# Reshaping a nanobody against a SEC-C motif domain protein

The target is a SEC-C motif domain protein from Pseudopedobacter, possibly a single domain of it, and the binder is a 124-residue nanobody.

Target sequence: MCPCGSNLDYSLCCMPYHQAKKIAESPLLLMKSRYSAYVMADADYILKTTAPTKVKLYRKGDILKWANSSKWLKLEILYSGEQTVEFKAHYFNEKMQLQIHHERSNFQLLNGKWYYFDADFF

Starting nanobody: QVKLEESGGGLVQAGGSLRLSCAASERIDDDYFVAWFRQAPGAEREFVAVITLLNLRTYYADSVKGRFTISRDNAKVTVYLQMNNLKREDTAVYFCAVIQVYTVGGETTYRWYWGQGTQVTVSS

Predicted complex (target, then binder):
Amino acid sequence: MCPCGSNLDYSLCCMPYHQAKKIAESPLLLMKSRYSAYVMADADYILKTTAPTKVKLYRKGDILKWANSSKWLKLEILYSGEQTVEFKAHYFNEKMQLQIHHERSNFQLLNGKWYYFDADFF
Amino acid sequence: QVKLEESGGGLVQAGGSLRLSCAASERIDDDYFVAWFRQAPGAEREFVAVITLLNLRTYYADSVKGRFTISRDNAKVTVYLQMNNLKREDTAVYFCAVIQVYTVGGETTYRWYWGQGTQVTVSS
């Protein structure tokens, strides 16, 4: 099953996005595909889908560290709007403590492609 | 309220195998996580494995990776821990845990349900 919680196999859901065979056509689809990329430790997909004006704030090594040190348990979508997605990601950290990453992400459409822009964290 | 009963423990020679079962009193919702923990004498309880019921992802402690496999049956009532190539260090009481996630008033809370444990003893 796909990590994003779609009830489809990964190969039929998020893998085409990670393989550049599909482009996410909404903030919700992009956010779900980015969550799956964290689960799969695909830092290149995270960087590639981050807005060009923001991507220099992120380092591949930091993305990989968080992705690999976390056991990702569940993605919970709280709100999905035209340019905003709010979610909770449930995971075990390195100390096997249950954690919640609560984020309201903003997305931009640039040249026909959606990009992660910035977020509020709770 | 979910009640859990572990079984399948016992005495086994090093290099042998055991299959632990964790039977729930009722079907476990897809929003639950199911984990195995263990506690050796004089030690703190430690994580062994977890399965997410929604998408069946599995994670293992480094000490058991490649030797242990967590799985569940299609009826969603029983979770298994297949333990192969057992070592003396695997001697412990093994506990099944079901972790329920629920939201009340916008706040998310975890509720843990524990079995009573099953003893695994690995002899040389």
């Amino acid at each position: 099953m796909c990590p994003c919680g779609s009830n489809l196999d990964y190969s039929l859901c998020c893998m085409p996005y990670h393989q550049a065979k599909k482009i996410a056509e909404s903030p919700l689809l992009l956010m779900k595909s980015r969550y799956s990329a964290y689960v799969m430790a695909d830092a290149d997909y995270i960087l590639k889908t981050t807005a060009p004006t923001k991507v220099k704030l992120y380092r591949k090594g930091d993305i990989l560290k968080w992705a690999n040190s976390s056991k990702w348990l569940k993605l919970e979508i709280l709100y999905s709007g035209e340019q905003t997605v709010e979610f909770k990601a449930h995971y075990f950290n390195e100390k096997m403590q249950l954690q919640i990453h609560h984020e309201r992400s903003n997305f931009q459409l640039l040249n026909g492609k959606w990009y992660y822009f910035d977020a509020d964290f709770f | 309220q979910v009640k859990l009963e572990e079984s399948g423990g016992g005495l086994v020679q090093a290099g042998g195998s055991l299959r632990l079962s964790c039977a729930a009193s009722e079907r476990i919702d897809d929003d639950y996580f199911v984990a195995w923990f263990r506690q050796a004498p004089g030690a703190e309880r430690e994580f062994v494995a977890v399965i997410t019921l929604l998408n069946l992802r599995t994670y293992y402690a480094d000490s058991v990776k490649g030797r242990f496999t967590i799985s569940r049956d299609n009826a969603k009532v029983t979770v298994y821990l297949q333990m192969n190539n057992l070592k003396r260090e695997d001697t412990a009481v093994y506990f099944c845990a079901v972790i329920q996630v629920y939201t009340v008033g916008g706040e998310t809370t975890y509720r843990w349900y524990w079995g009573q444990g099953t003893q695994v003893t690995v002899s040389s």

Numbering is sequential along each chain, without an antibody scheme. All structures and effects here are computed from predicted interfaces, not measured.

The starting design sits mainly against the target's strands. Binder residues F33, F47, V50, T52 and Y59 gather around target K71 to K74, while binder D31 forms a salt bridge with K74. In CDR3, T108, Y110 and W112 cover target K88, H90, F92, L98 and I100. In CDR2, N55 and R57 reach the target's loop residue P3.

Every replacement is in the binder, and each mutant is compared with the incumbent, the best design so far.

## 1. What does Y to T at position 110 do?

Y110, in CDR3, hydrogen-bonds to target H90 and lies against H90, L98 and I100. The modelled interface deteriorates, and the mutant has no reliable placement. Threonine keeps a hydroxyl but is probably too short to cover this patch.

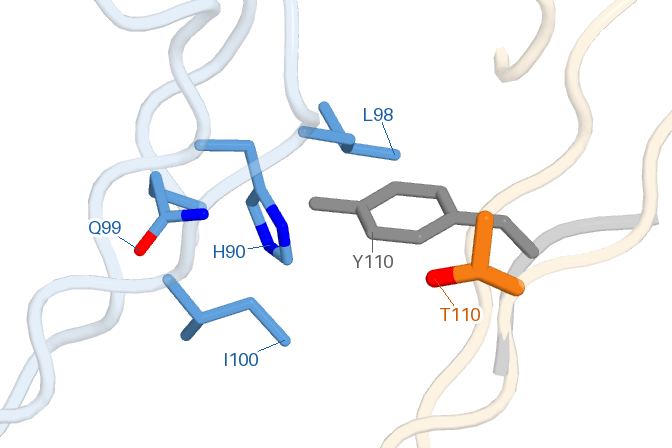
Y to T at position 110 is shown near target H90, L98 and I100, with the old side chain gray, the new one orange and target residues blue. Throughout, dashed lines are the polar contacts of just the one model drawn; the text counts only contacts that most of the models share.

## 2. What about N to F at position 55 with T to D at position 103?

N55 hydrogen-bonds to the backbone of target P3, and T103, in CDR3, grazes target E76. The predicted effect is strongly negative, leaving the pose uncertain. Phenylalanine may crowd the loop, or aspartate may repel E76; the pairing cannot separate them.

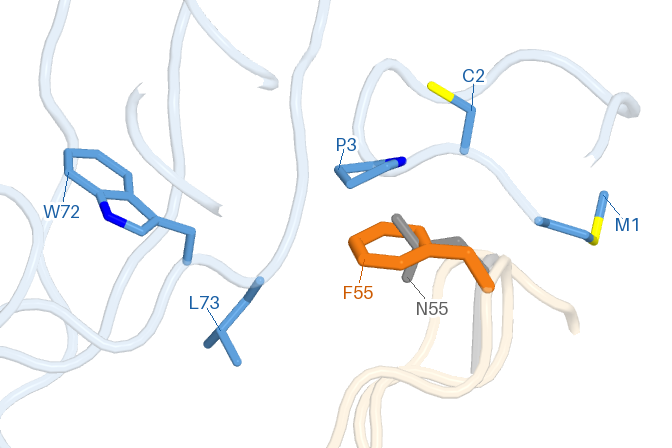
N to F at position 55 is shown with target M1, C2, P3, W72 and L73.

## 3. How do R to K at position 57 and T to A at position 103 fare?

R57 rests against target P3 and V39, while T103 has only its faint contact with E76. The mutant underperforms in silico. With no dependable pose, there are no contacts to show which replacement is responsible.

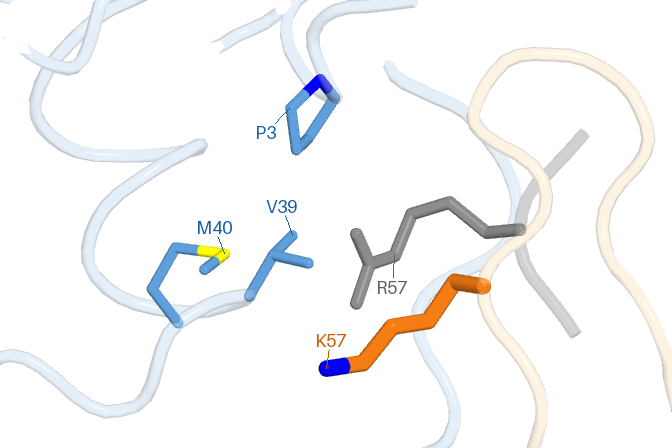
R to K at position 57 is shown with target P3, V39 and M40.

## 4. What follows from Y to E at position 59 and T to I at position 108?

Y59, in CDR2, lies along target K71, W72 and L73 and hydrogen-bonds to the W72 backbone. T108 hydrogen-bonds to target K88 and touches I100. The pair is predicted to destabilize the complex greatly, and no trustworthy pose emerges. Losing the ring, the hydroxyl at 108, or both could explain it.

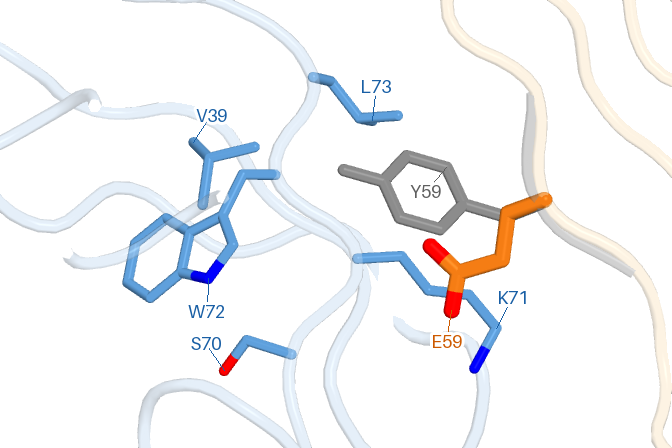
Y to E at position 59, laid onto the earlier design's pose, is shown with target K71, W72 and L73.

## 5. What happens with L to M at position 54 and Y to F at position 110?

L54, in CDR2, brushes target G5 and N7, and Y110 is the hydrogen-bond partner of target H90. The modelled interface deteriorates sharply, with no clear docking position. Phenylalanine keeps the ring but lacks the hydroxyl, suggesting that the bond matters, though methionine may share the blame.

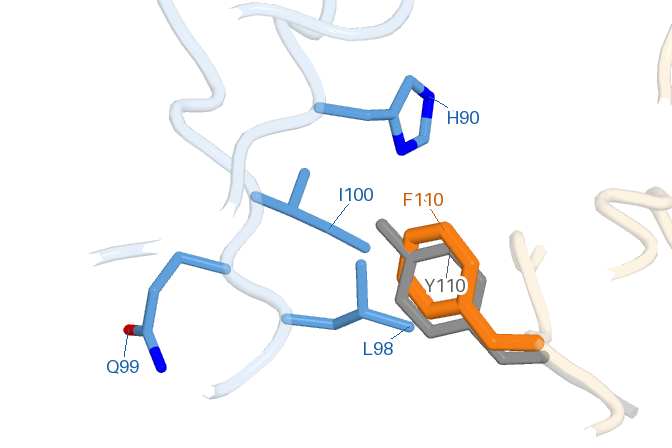
Y to F at position 110 is shown with target H90, L98, Q99 and I100.

## 6. How does N to T at position 55 compare?

N55 holds the target's P3 backbone through a hydrogen bond. The modelled interface improves, and this mutant becomes the incumbent. T55 gives up that bond and nestles against P3, so a compact polar side chain with a methyl group may fit the proline better.

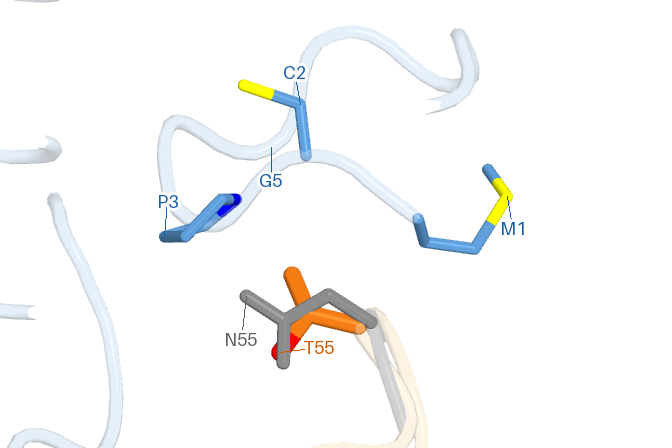
N to T at position 55 is shown with target M1, C2, P3 and G5.

## 7. What comes of L to E at position 54 and R to I at position 57?

L54 now skims target M1 and N7, and R57 contacts P3 and V39. The pair is predicted to stabilize the complex, and both replacements are carried forward. E54 forms a salt bridge with target K74, while I57 keeps P3 and releases V39. Charge pairing and a nonpolar neighbour for proline are both plausible benefits, but neither is isolated.

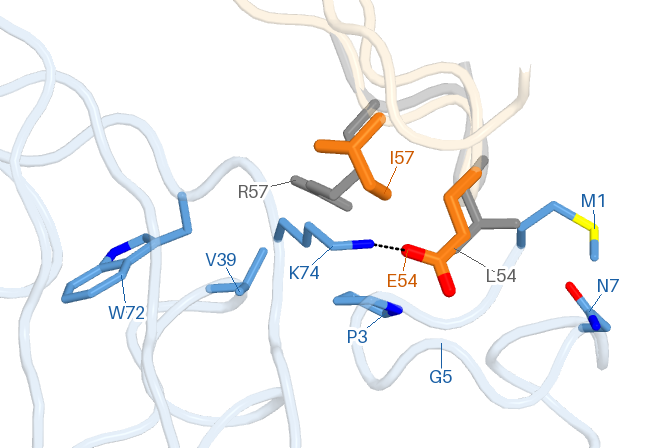
L to E at position 54 and R to I at position 57 are shown with target P3, N7, V39 and K74.

## 8. What about F to M at position 33 with V to T at position 101?

F33, in CDR1, covers target L73, K74 and L98, while V101, in CDR3, just reaches H90. The mutant underperforms badly in silico.

M33 keeps L73 and L98 but leaves K74, which T101 now hydrogen-bonds. Binder Y59 gains contact with target L73, and binder G106 a backbone bond to K88. However, the E54 salt bridge disappears, as does binder F47's contact with K71. Rearrangement around K74 may cost more than the new bonds return.

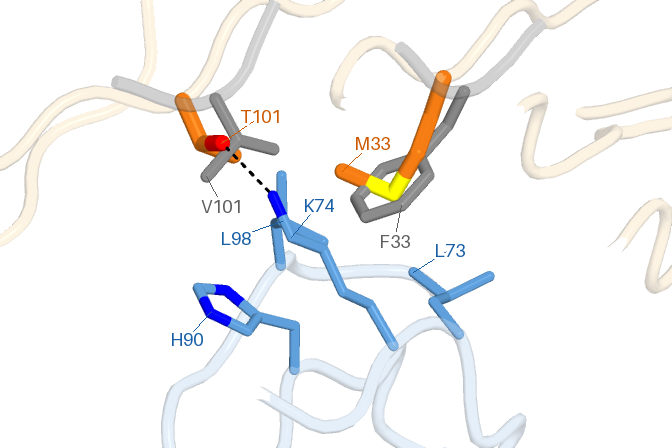
F to M at position 33 and V to T at position 101 are shown with target L73, K74, H90 and L98.

## 9. What is the effect of T to P at position 108?

T108 hydrogen-bonds to target K88 and leans on I100. The predicted effect is negative. P108 touches K88, H90 and I100 but makes no hydrogen bond, suggesting that broader contact cannot replace the hydroxyl. Proline may also constrain the loop.

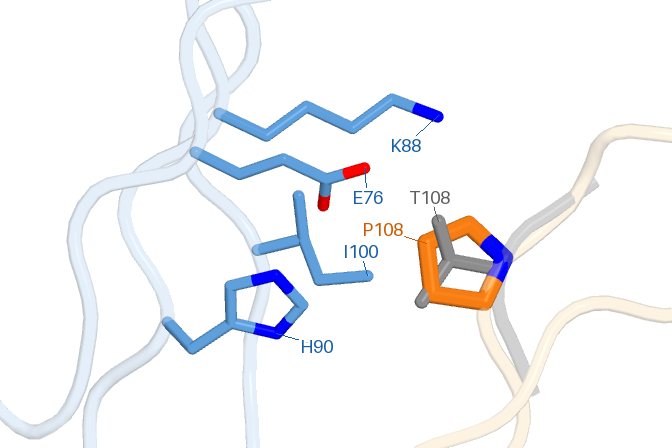
T to P at position 108 is shown with target E76, K88, H90 and I100.

## 10. What does G to D at position 106 change?

G106, in CDR3, makes marginal contact with target K88. The modelled interface is essentially unchanged, so the incumbent stays. D106 hydrogen-bonds to K88 through the backbone and forms no salt bridge, so its charge seems to go unused.

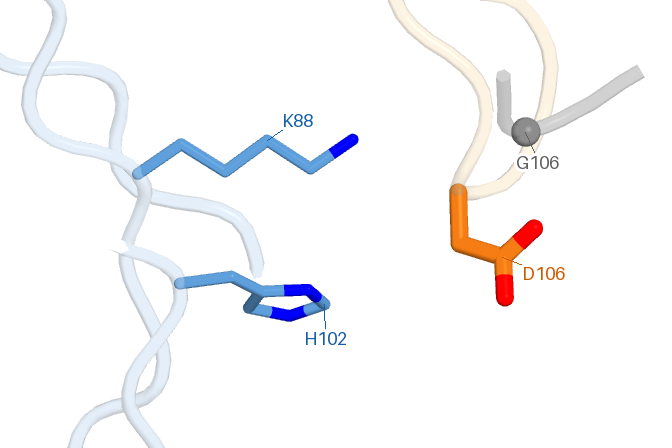
G to D at position 106 is shown with target K88 and H102.

## 11. How does T to I at position 55 play out?

T55 sits against target P3. The replacement is predicted to destabilize the complex severely. I55 still meets P3, and binder F33 and Y59 gain contacts with target H90 and L73, respectively. These contacts do not explain the decline; perhaps the site tolerates neither extra bulk nor lost polarity.

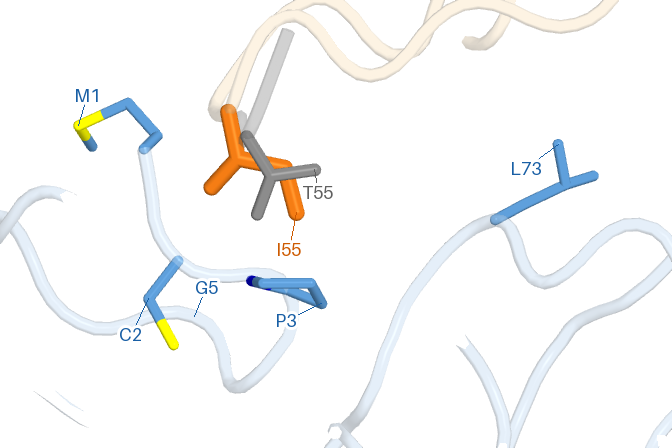
T to I at position 55 is shown with target M1, C2, P3 and G5.

## 12. What results from T to A at position 55 and Y to V at position 110?

T55 contacts target P3, and Y110 spans H90, L98 and I100. The predicted effect is heavily negative, and the binder cannot be placed with confidence. Both side chains shrink and lose a hydroxyl. The result fits the earlier losses at 110, though alanine may contribute.

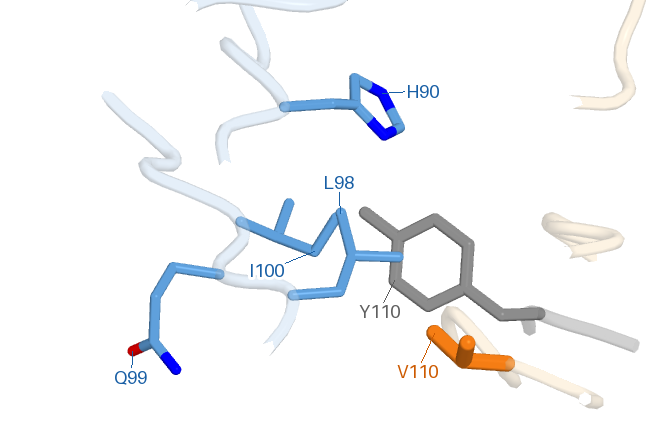
Y to V at position 110 is shown with target H90, L98, Q99 and I100.

## 13. How do T to P at position 55 and Y to A at position 59 compare?

T55 touches target P3, while Y59 lines K71 and W72 and bonds to the W72 backbone. The modelled interface deteriorates.

P55 only grazes target M1, C2 and P3, and A59 retains just K71. Binder F33 gains target H90 and F47 trades K71 for F92, but E54 loses its salt bridge and I57 loses P3. Either replacement could be loosening CDR2.

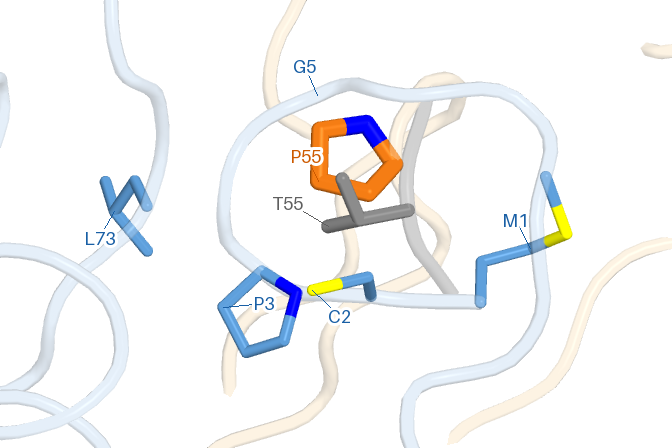
T to P at position 55 is shown with target M1, C2, P3 and G5.

## 14. What happens with Y to S at position 32 and T to S at position 108?

Y32, in CDR1, has no lasting target contact, whereas T108 bonds to target K88 and touches I100. The mutant outperforms the incumbent in silico and takes its place.

S32 also makes no steady contact. S108 keeps the K88 bond while releasing I100, and the backbone of binder G106 gains a bond to K88. Serine may let CDR3 settle closer, though an indirect effect from position 32 is possible.

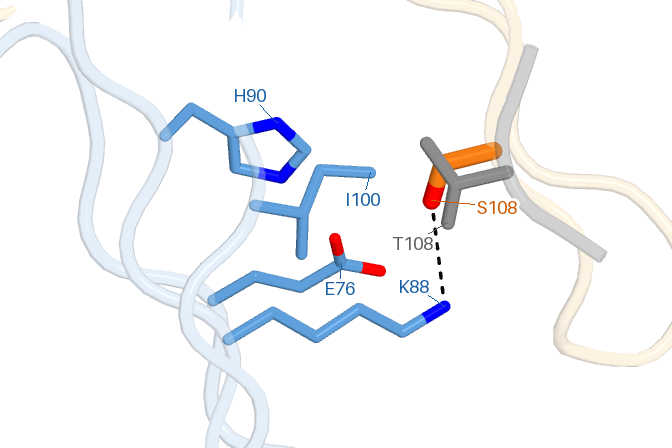
T to S at position 108 is shown with target E76, K88, H90 and I100.

## 15. What does I to F at position 57 bring?

I57 rests on target P3. The mutant underperforms in silico. F57 reaches target V39 and M40 as well as P3, so lost contact is not the explanation. The rigid ring may fit awkwardly.

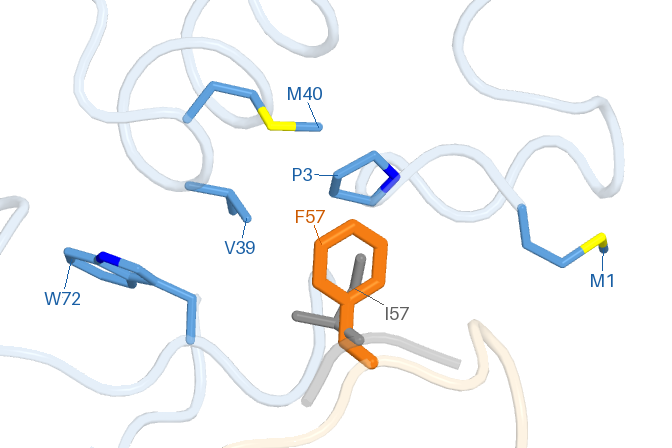
I to F at position 57 is shown with target P3, V39 and M40.

## 16. What about E to R at position 54 with Y to H at position 110?

E54 pairs with target K74, and Y110 bonds to H90 while covering L98 and I100. The predicted effect is about neutral, and the incumbent remains.

R54 merely brushes target M1, G5 and N7, but binder D31 resumes its salt bridge with K74. H110 keeps the H90 bond and the L98 and I100 contacts. Binder V101 also gains target H90, and S108 bonds to E76. A polar ring and a substitute partner for K74 probably preserve the essentials.

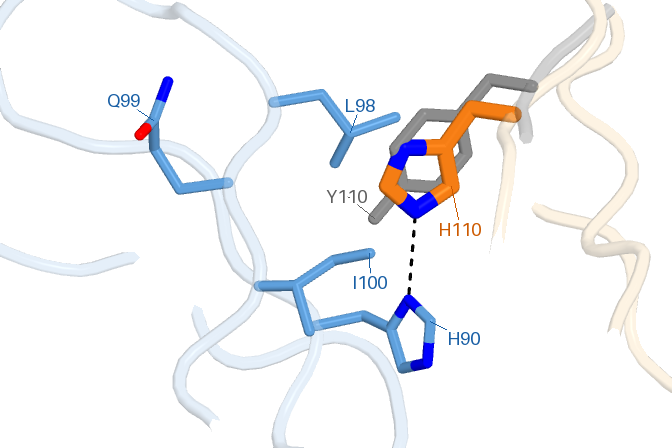
Y to H at position 110 is shown with target H90, L98, Q99 and I100.

## Which design comes out on top?

Mutant 14 is the overall best, with a confidently modelled interface and a large predicted improvement over the start. It carries Y to S at position 32, L to E at 54, N to T at 55, R to I at 57 and T to S at 108.

Final nanobody: QVKLEESGGGLVQAGGSLRLSCAASERIDDDSFVAWFRQAPGAEREFVAVITLETLITYYADSVKGRFTISRDNAKVTVYLQMNNLKREDTAVYFCAVIQVYTVGGESTYRWYWGQGTQVTVSS

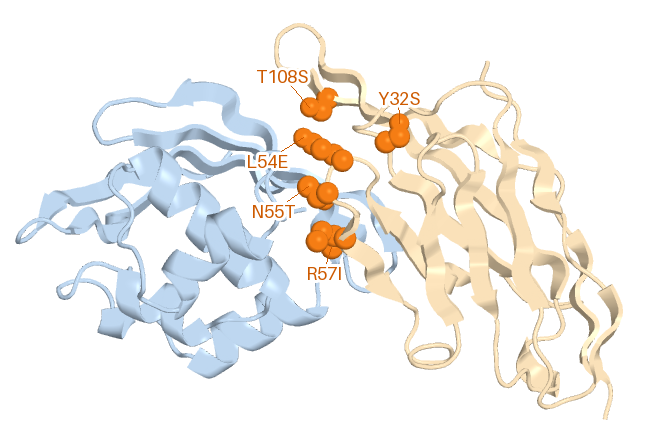
The whole final complex is shown with the target pale blue, the binder pale orange and side chains differing from the start as orange spheres.

## What does this target want from a binder?

The predictions favor nonpolar cover for target L73, F92 and L98, supplied by binder F33, V50 and W112, with framework F47 against target K71 and M96. Binder Y59 adds a ring along target K71 and W72 and a bond to the W72 backbone.

At binder position 110, they favor a ring that can hydrogen-bond to target H90: tyrosine, or possibly histidine. Target K88 appears to suit a small hydroxyl-bearing residue at 108, and K74 an acidic partner such as binder E54. Near target P3, the preferred pair is threonine at 55 and isoleucine at 57.

The predictions argue against short side chains at 110, bulky hydrophobic ones at 55, phenylalanine at 57 and proline at 108. Mutants that remove the ring at 33 or 59 also fare poorly, though always alongside another replacement. Extra contacts alone are no guide: the modelled interface seems to reward close fit and well-placed polar partners.